User: The target is a MADF domain-containing protein from Neoptera: MEWSNELVLEFLDLYEQEPCIWNPKHSQYKIRNSVHDSWENISINLSVPYSISDLKKKKDSLMATFRKLINKVKASKKMGSGLDDIYKPDWFAYKAMAKFLHSVNQPNTTKSSELNVFRLNNK

The starting binder is a nanobody: QLQLVESGGGLVQAGGSLRLSCTASGSVVVMGWFRQGPGKEREFVASIHLDKGKTYYVDSVKGRFTISRDNAKNTLYLQMNSLKSEDTAVYYCAATQRVGGRAVRHWGKGTRVTVSS

Co-folded model of the target and the binder:
């Protein structure tokens, strides 16, 4: 990807301001019109005139990297030998993404929908 | 409906300079330059957010290219210095227009820049 680190950080700040795209606890989470309006807002406010399709591709790339890193951090905490043993990612975007995406980006296919099905079937 | 008209392309020797212009026919929120070399995909070059004044450059042009705007003329400039053969491309002006609540992307028709060795 040919984005500067500074542009990536601008994009992540704009993305954070649109919680209906990323926050399962947001009242408009994944509501089609709200998600659409949020991408329009990001596109209007970003200082490079990329298309919304390009922005979504960049988001997917950033999320893939973040998931790998956050899982490595979590695995290092479970090994539990002390603070010196906790993995600390070098990636410039890690802190910005971890600020708001810590719990919602685990590579876990048992998200709320699967848990809801599991609970319904076991009752 | 919104038109973007580029000018200033041409043939220049390596190490030389050119200034590209892009005039928009209406109000936009972001303007920038993309380029497409022979057999390549269109790539980002430089941009400016017109309200924030924030600028971005692709790394390969930093220190050599400067983007600016004359608000009174509704015109975007790209000053290109220390040109290299790899800068040879068609340069496209691009803009994001706010139309109601929607972000509408516009492209100019392009202006050709050829850098000879």
């Amino acid at each position: 990807m040919e984005w500067s680190n500074e542009l990536v950080l601008e994009f992540l700040d704009l993305y954070e301001q649109e919680p209906c795209i990323w926050n399962p606890k947001h009242s408009q989470y994944k509501i089609r019109n709200s998600v659409h309006d949020s991408w329009e807002n990001i596109s209007i406010n970003l200082s490079v005139p990329y298309s919304i399709s390009d922005l979504k591709k960049k988001k997917d790339s950033l999320m893939a990297t973040f998931r790998k890193l956050i899982n490595k951090v979590k695995a290092s905490k479970k090994m539990g030998s002390g603070l010196d043993d906790i993995y600390k990612p070098d990636w410039f975007a890690y802190k910005a993404m971890a600020k708001f995406l810590h719990s919602v980006n685990q590579p876990n296919t048992t998200k709320s929908s699967e848990l809801n099905v599991f609970r319904l079937n076991n009752k | 409906q919104l038109q973007l008209v580029e000018s200033g392309g041409g043939l220049v020797q390596a190490g030389g300079s050119l200034r590209l212009s892009c005039t928009a026919s209406g109000s936009v929120v972001v303007m920038g330059w993309f380029r497409q070399g022979p057999g390549k995909e269109r790539e980002f070059v430089a941009s400016i957010h017109l309200d924030k004044g924030k600028t971005y450059y692709v790394d390969s042009v930093k220190g050599r290219f400067t983007i600016s705007r004359d608000n009174a003329k509704n015109t975007l400039y790209l000053q290109m210095n220390s040109l290299k053969s790899e800068d040879t491309a068609v340069y496209y002006c691009a803009a994001t227009q706010r139309v109601g609540g929607r972000a509408v992307r516009h492209w100019g028709k392009g202006t050709r820049v050829t850098v000879s060795s």

Where do they meet?

Reply: The nanobody covers a helical surface of the target, including Glu6, Leu7, Glu10, Glu40, Ile44 and Asn45, and the adjoining loop from Leu46 to Ser51. Numbering runs sequentially along each chain and follows no antibody scheme. All structures and mutation effects discussed here come from computation, not from laboratory measurement.

User: What happens with binder Val30 to Pro?

Reply: Predicted affinity is lower than for the starting design, which remains the current lead. Val30 rests against target Ser47, Val48 and Pro49, whereas the proline variant cannot be placed reliably. Proline restricts the backbone and lacks an amide hydrogen, so it may distort the segment that meets this loop.

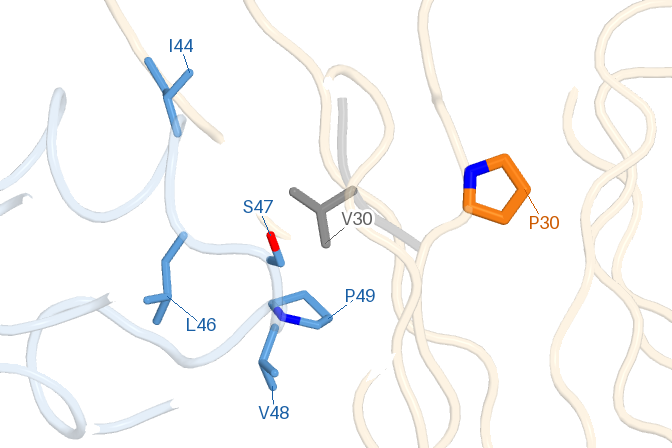
Binder Val30 to Pro, overlaid on the earlier design's pose, with the old side chain gray, the new one orange and target Ile44, Leu46, Ser47, Val48 and Pro49 blue. Here and below, any dashes link polar atoms that lie close in one sampled model; the description keeps to bonds found in a majority of the models.

User: And binder Lys54 to Tyr?

Reply: This mutation is expected to reduce affinity. Lys54 forms a salt bridge with target Glu6 and also lies against target Ser47. The variant has no dependable pose, but replacing a flexible, positive side chain with a neutral ring plausibly sacrifices the attraction to that glutamate.

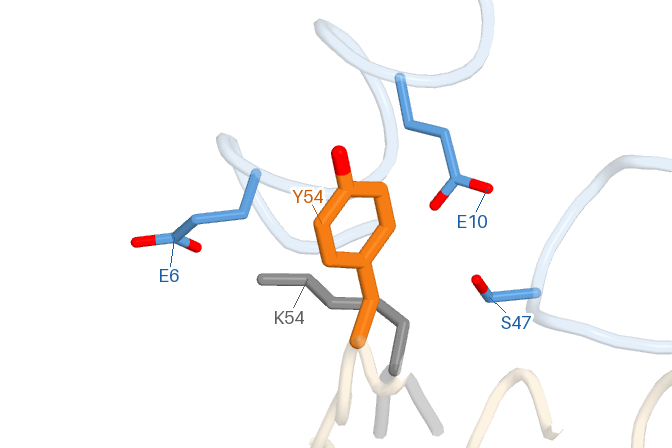
Binder Lys54 to Tyr, with target Glu6, Glu10 and Ser47.

User: What about binder Asp51 to Ile?

Reply: Predicted affinity is higher, and this variant becomes the current lead. Neither side chain makes a consistent contact with the target. Elsewhere, binder Arg105 gains a salt bridge to target Asp54, while packing is lost between binder Lys54 and target Glu6, binder Ala103 and target Ser43, and binder Arg105 and target Pro49. These shifts do not clearly explain the gain, though removing a negative charge may suit a site bearing several glutamates.

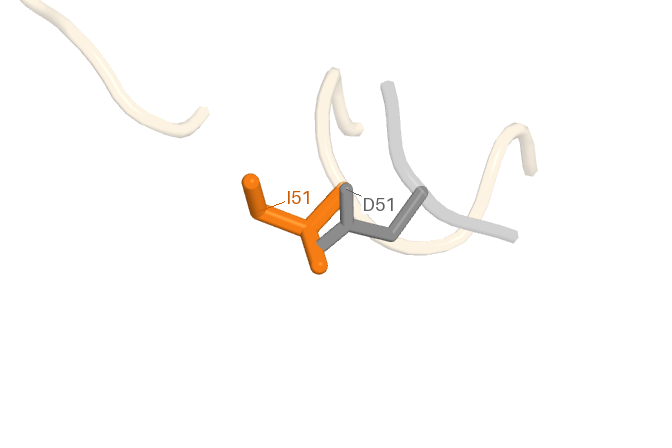
Binder Asp51 to Ile, with no target residue close enough to draw.

User: How does binder Val104 to Ser fare?

Reply: It is expected to reduce affinity relative to the current lead, so valine stays. Neither residue engages the target steadily, which leaves the loss unexplained by contacts.

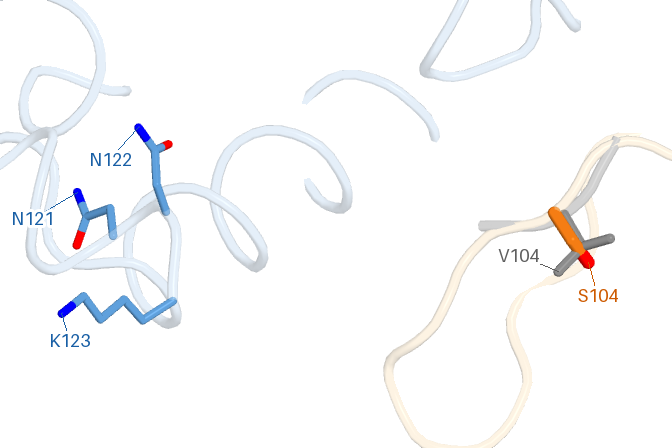
Binder Val104 to Ser, with target Asn121, Asn122 and Lys123.

User: What does binder Ser47 to His do?

Reply: Predicted affinity is far lower. The binder's Ser47 hydrogen-bonds to the backbone of the target's own Ser47 and sits against target Val48. With histidine, no trustworthy arrangement of the complex emerges. The ring is probably too large for a space where a small hydroxyl reaches the target's main chain.

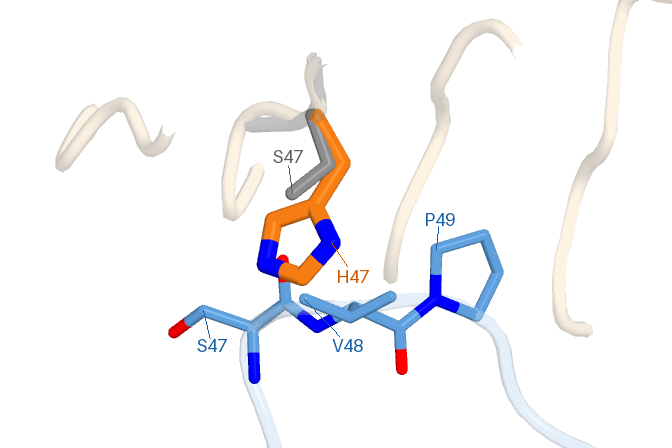
Binder Ser47 to His, overlaid on the earlier design's pose, with target Ser47, Val48 and Pro49.

User: And binder His49 to Leu?

Reply: This is expected to reduce affinity sharply. In the current lead, His49 hydrogen-bonds to the backbone of target Ile44 and nestles against target Asn45 and Ser47, where the helix gives way to the loop. The variant's pose is uncertain. Leucine's side chain cannot make hydrogen bonds, which suggests that hydrophobic bulk alone is insufficient here.

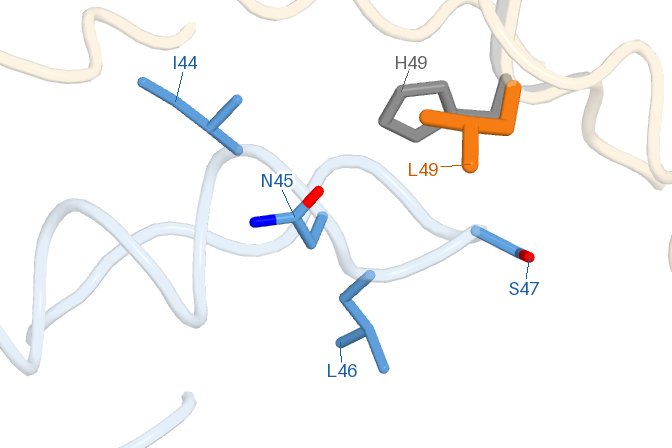
Binder His49 to Leu, with target Ile44, Asn45, Leu46 and Ser47.

User: What is the effect of binder Lys52 to Ser?

Reply: The variant has much lower predicted affinity. Lys52 in the current lead makes a salt bridge with target Glu10 and a hydrogen bond to the backbone of target Asn45. The serine variant cannot be positioned with confidence, but a short, neutral side chain presumably lacks the reach and charge to link these parts of the target.

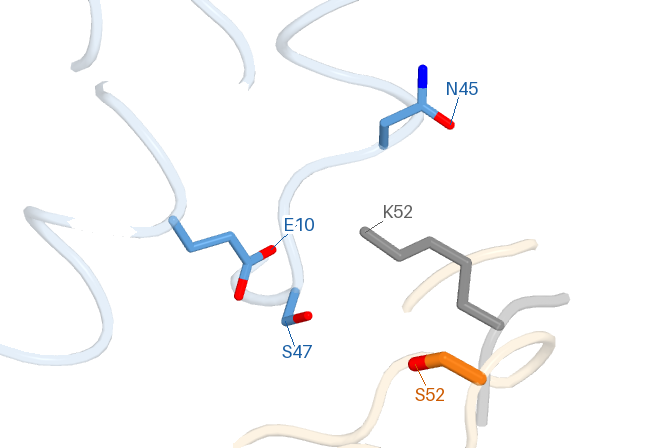
Binder Lys52 to Ser, with target Glu10, Asn45 and Ser47.

User: How about binder His49 to Thr?

Reply: Predicted affinity is far lower, so histidine stays. No reliable model shows what becomes of its contacts with target Ile44, Asn45 and Ser47. Threonine can form hydrogen bonds, but it is short and branched. Taken with the leucine variant, this suggests that the position needs histidine's combination of reach, flat shape and polarity.

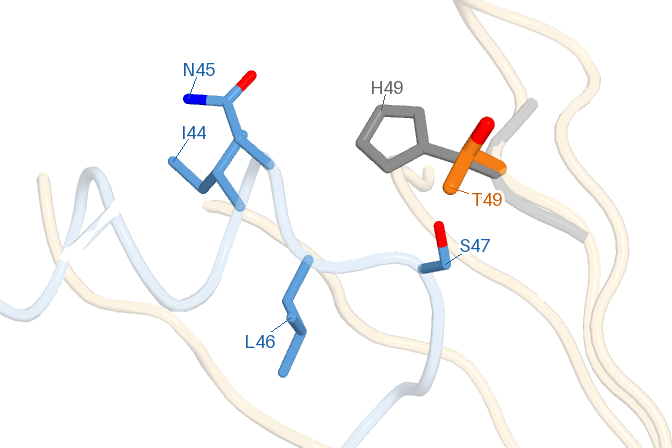
Binder His49 to Thr, with target Ile44, Asn45, Leu46 and Ser47.

User: What happens with binder Arg105 to Tyr?

Reply: The mutation is expected to enhance affinity, and it joins Ile51 in the current lead. Arg105 touches target Ser51 and forms a salt bridge with target Asp54. Tyr105 gives up that bridge, but lies along target Pro49, Tyr50 and Ser51 and hydrogen-bonds to the Pro49 backbone. Binder Ala94 also comes into contact with that proline. Aromatic rings often fit well against proline and other rings, so the broader packing may outweigh the lost charge pair.

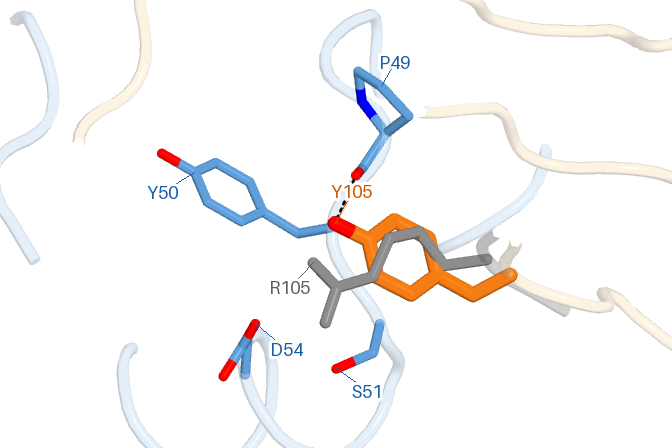
Binder Arg105 to Tyr, with target Pro49, Tyr50, Ser51 and Asp54.

User: With Tyr105 in place, what does binder Val104 to Ser do?

Reply: Predicted affinity is essentially unchanged, and the current lead keeps valine. Position 104 still has no lasting target contact with either residue, although binder Ala94 loses touch with target Pro49. The same mutation is unfavorable alongside Arg105, so its effect appears to depend on the surrounding sequence.

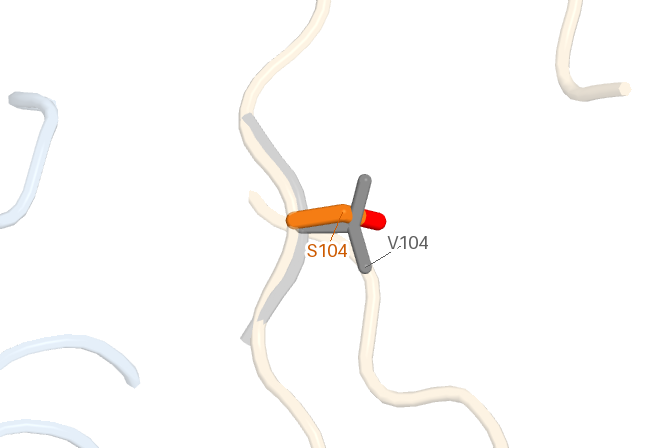
Binder Val104 to Ser, with no target residue near enough to show.

User: And binder Gln97 to Asp?

Reply: It is expected to reduce affinity greatly. Glutamine and aspartate both merely graze target Ile44, and the contact between binder Ala94 and target Pro49 disappears. That contact also disappears in the preceding variant without a clear penalty, so the contacts do not account for this drop. The new charge or a change in the binder's loop shape could be responsible.

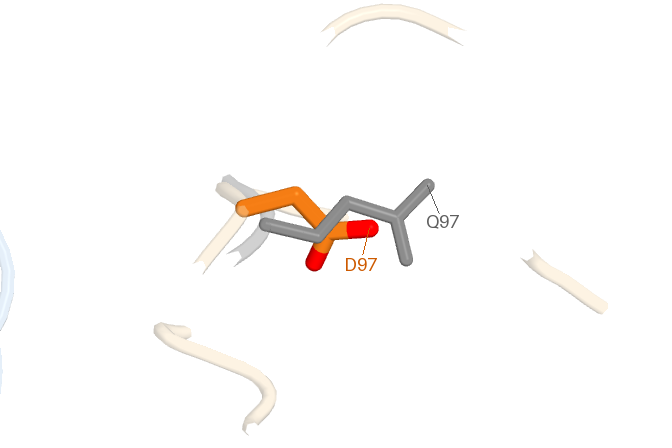
Binder Gln97 to Asp, with no target residue close enough to draw.

User: What about binder Lys54 to Thr?

Reply: Predicted affinity is lower. Threonine keeps the contact with target Ser47 but loses the salt bridge to target Glu6, and new packing between binder Ala103 and target Glu40 apparently does not compensate. Since tyrosine and threonine both fall short, lysine's positive charge is probably what matters.

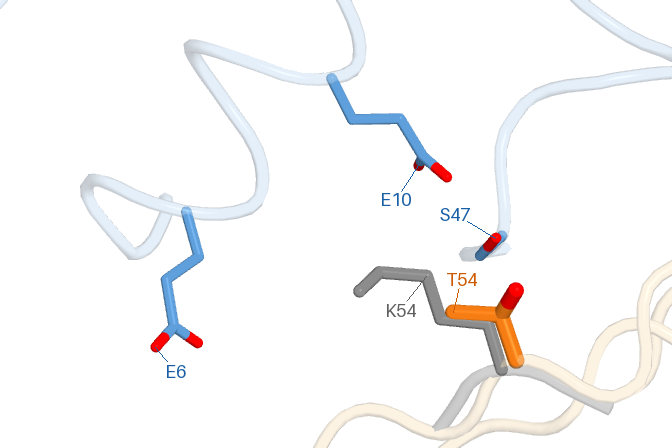
Binder Lys54 to Thr, with target Glu6, Glu10 and Ser47.

User: How does binder Gly101 to Ser compare?

Reply: Affinity is expected to stay about the same, so glycine is retained. Gly101 only brushes target Glu40, and serine adds a similarly faint contact with target Ile44. The position seems too peripheral for a small side chain to make much difference.

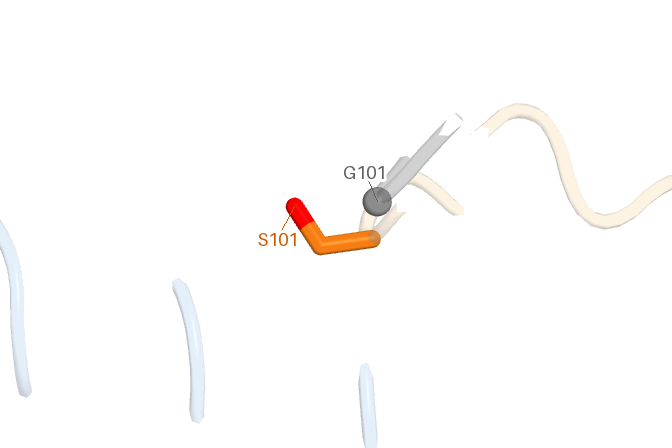
Binder Gly101 to Ser, with no target residue near enough to show.

User: What does binder Arg98 to Asp do?

Reply: It leaves predicted affinity roughly level, and the current lead stands. Both side chains lean against target Ile44. Reversing the charge has little effect, which suggests that this contact does not depend on electrostatics.

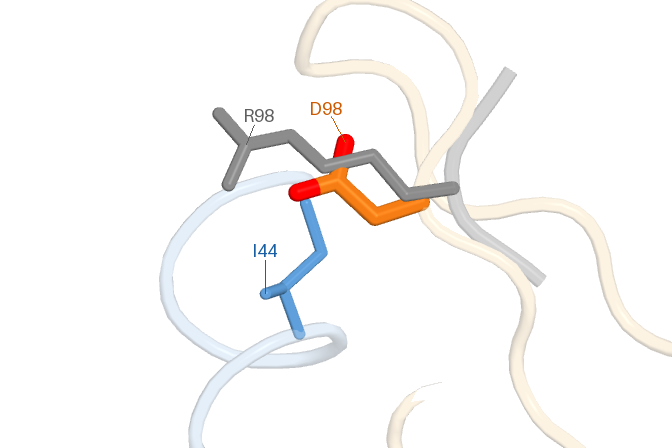
Binder Arg98 to Asp, with target Ile44.

User: And binder Ser47 to Asn?

Reply: Predicted affinity is much lower. Serine's hydrogen bond to the backbone of target Ser47 and its contact with target Val48 give way to a complex too uncertain to interpret. Asparagine and histidine can both form hydrogen bonds, yet both are larger than serine and both fare badly, pointing to a tight size limit.

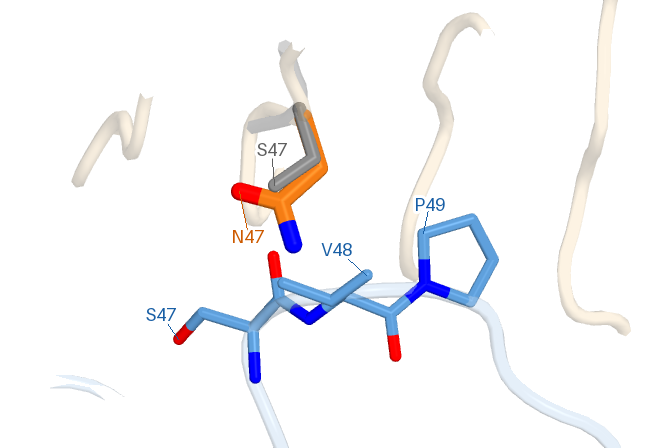
Binder Ser47 to Asn, overlaid on the earlier design's pose, with target Ser47, Val48 and Pro49.

User: How about binder Arg98 to Leu?

Reply: No appreciable change in affinity is predicted, and arginine stays. Leucine only skims target Ile44, where arginine makes fuller contact, and binder Ala103 loses its packing against the same residue. With positive, negative and hydrophobic side chains performing alike, position 98 appears tolerant.

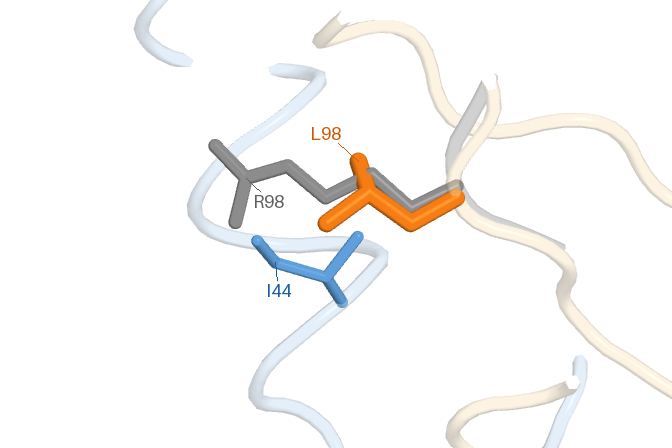
Binder Arg98 to Leu, with the old binder overlaid on the new pose and target Ile44 shown.

User: Which design ranks best overall?

Reply: The variant carrying Asp51 to Ile and Arg105 to Tyr. Its predicted affinity is far higher than that of the starting design, and its interface is modelled with moderate confidence.

Its sequence is: QLQLVESGGGLVQAGGSLRLSCTASGSVVVMGWFRQGPGKEREFVASIHLIKGKTYYVDSVKGRFTISRDNAKNTLYLQMNSLKSEDTAVYYCAATQRVGGRAVYHWGKGTRVTVSS

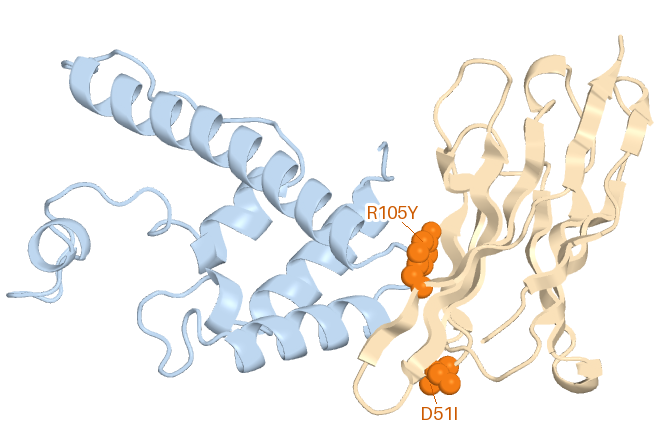
The whole final complex, with the target pale blue, the binder pale orange and the changed side chains, binder Ile51 and Tyr105, as orange spheres.

User: What does this target want from a binder?

Reply: The predictions favor closely fitted polar side chains that reach the target's backbone from Ile44 to Ser47: a small serine at binder position 47 and a histidine at 49. They also favor long, positive side chains at binder positions 52 and 54, paired with target Glu10 and Glu6 respectively.

Along the target loop from Pro49 to Ser51, tyrosine is preferred to arginine at binder position 105. Binder Val30, Phe34 and Phe44 add hydrophobic contacts with the loop, and binder Tyr56 spans loop and helix while hydrogen-bonding to target Glu10, although no variant tests those three aromatic residues. Isoleucine is preferred to aspartate at binder position 51, despite having no steady target contact.

Binder positions 98 and 101 tolerate the substitutions tried, and serine at 104 is at best neutral. The predictions argue against proline at 30, larger side chains at 47, leucine or threonine at 49, neutral replacements for the lysines at 52 and 54, and aspartate at 97.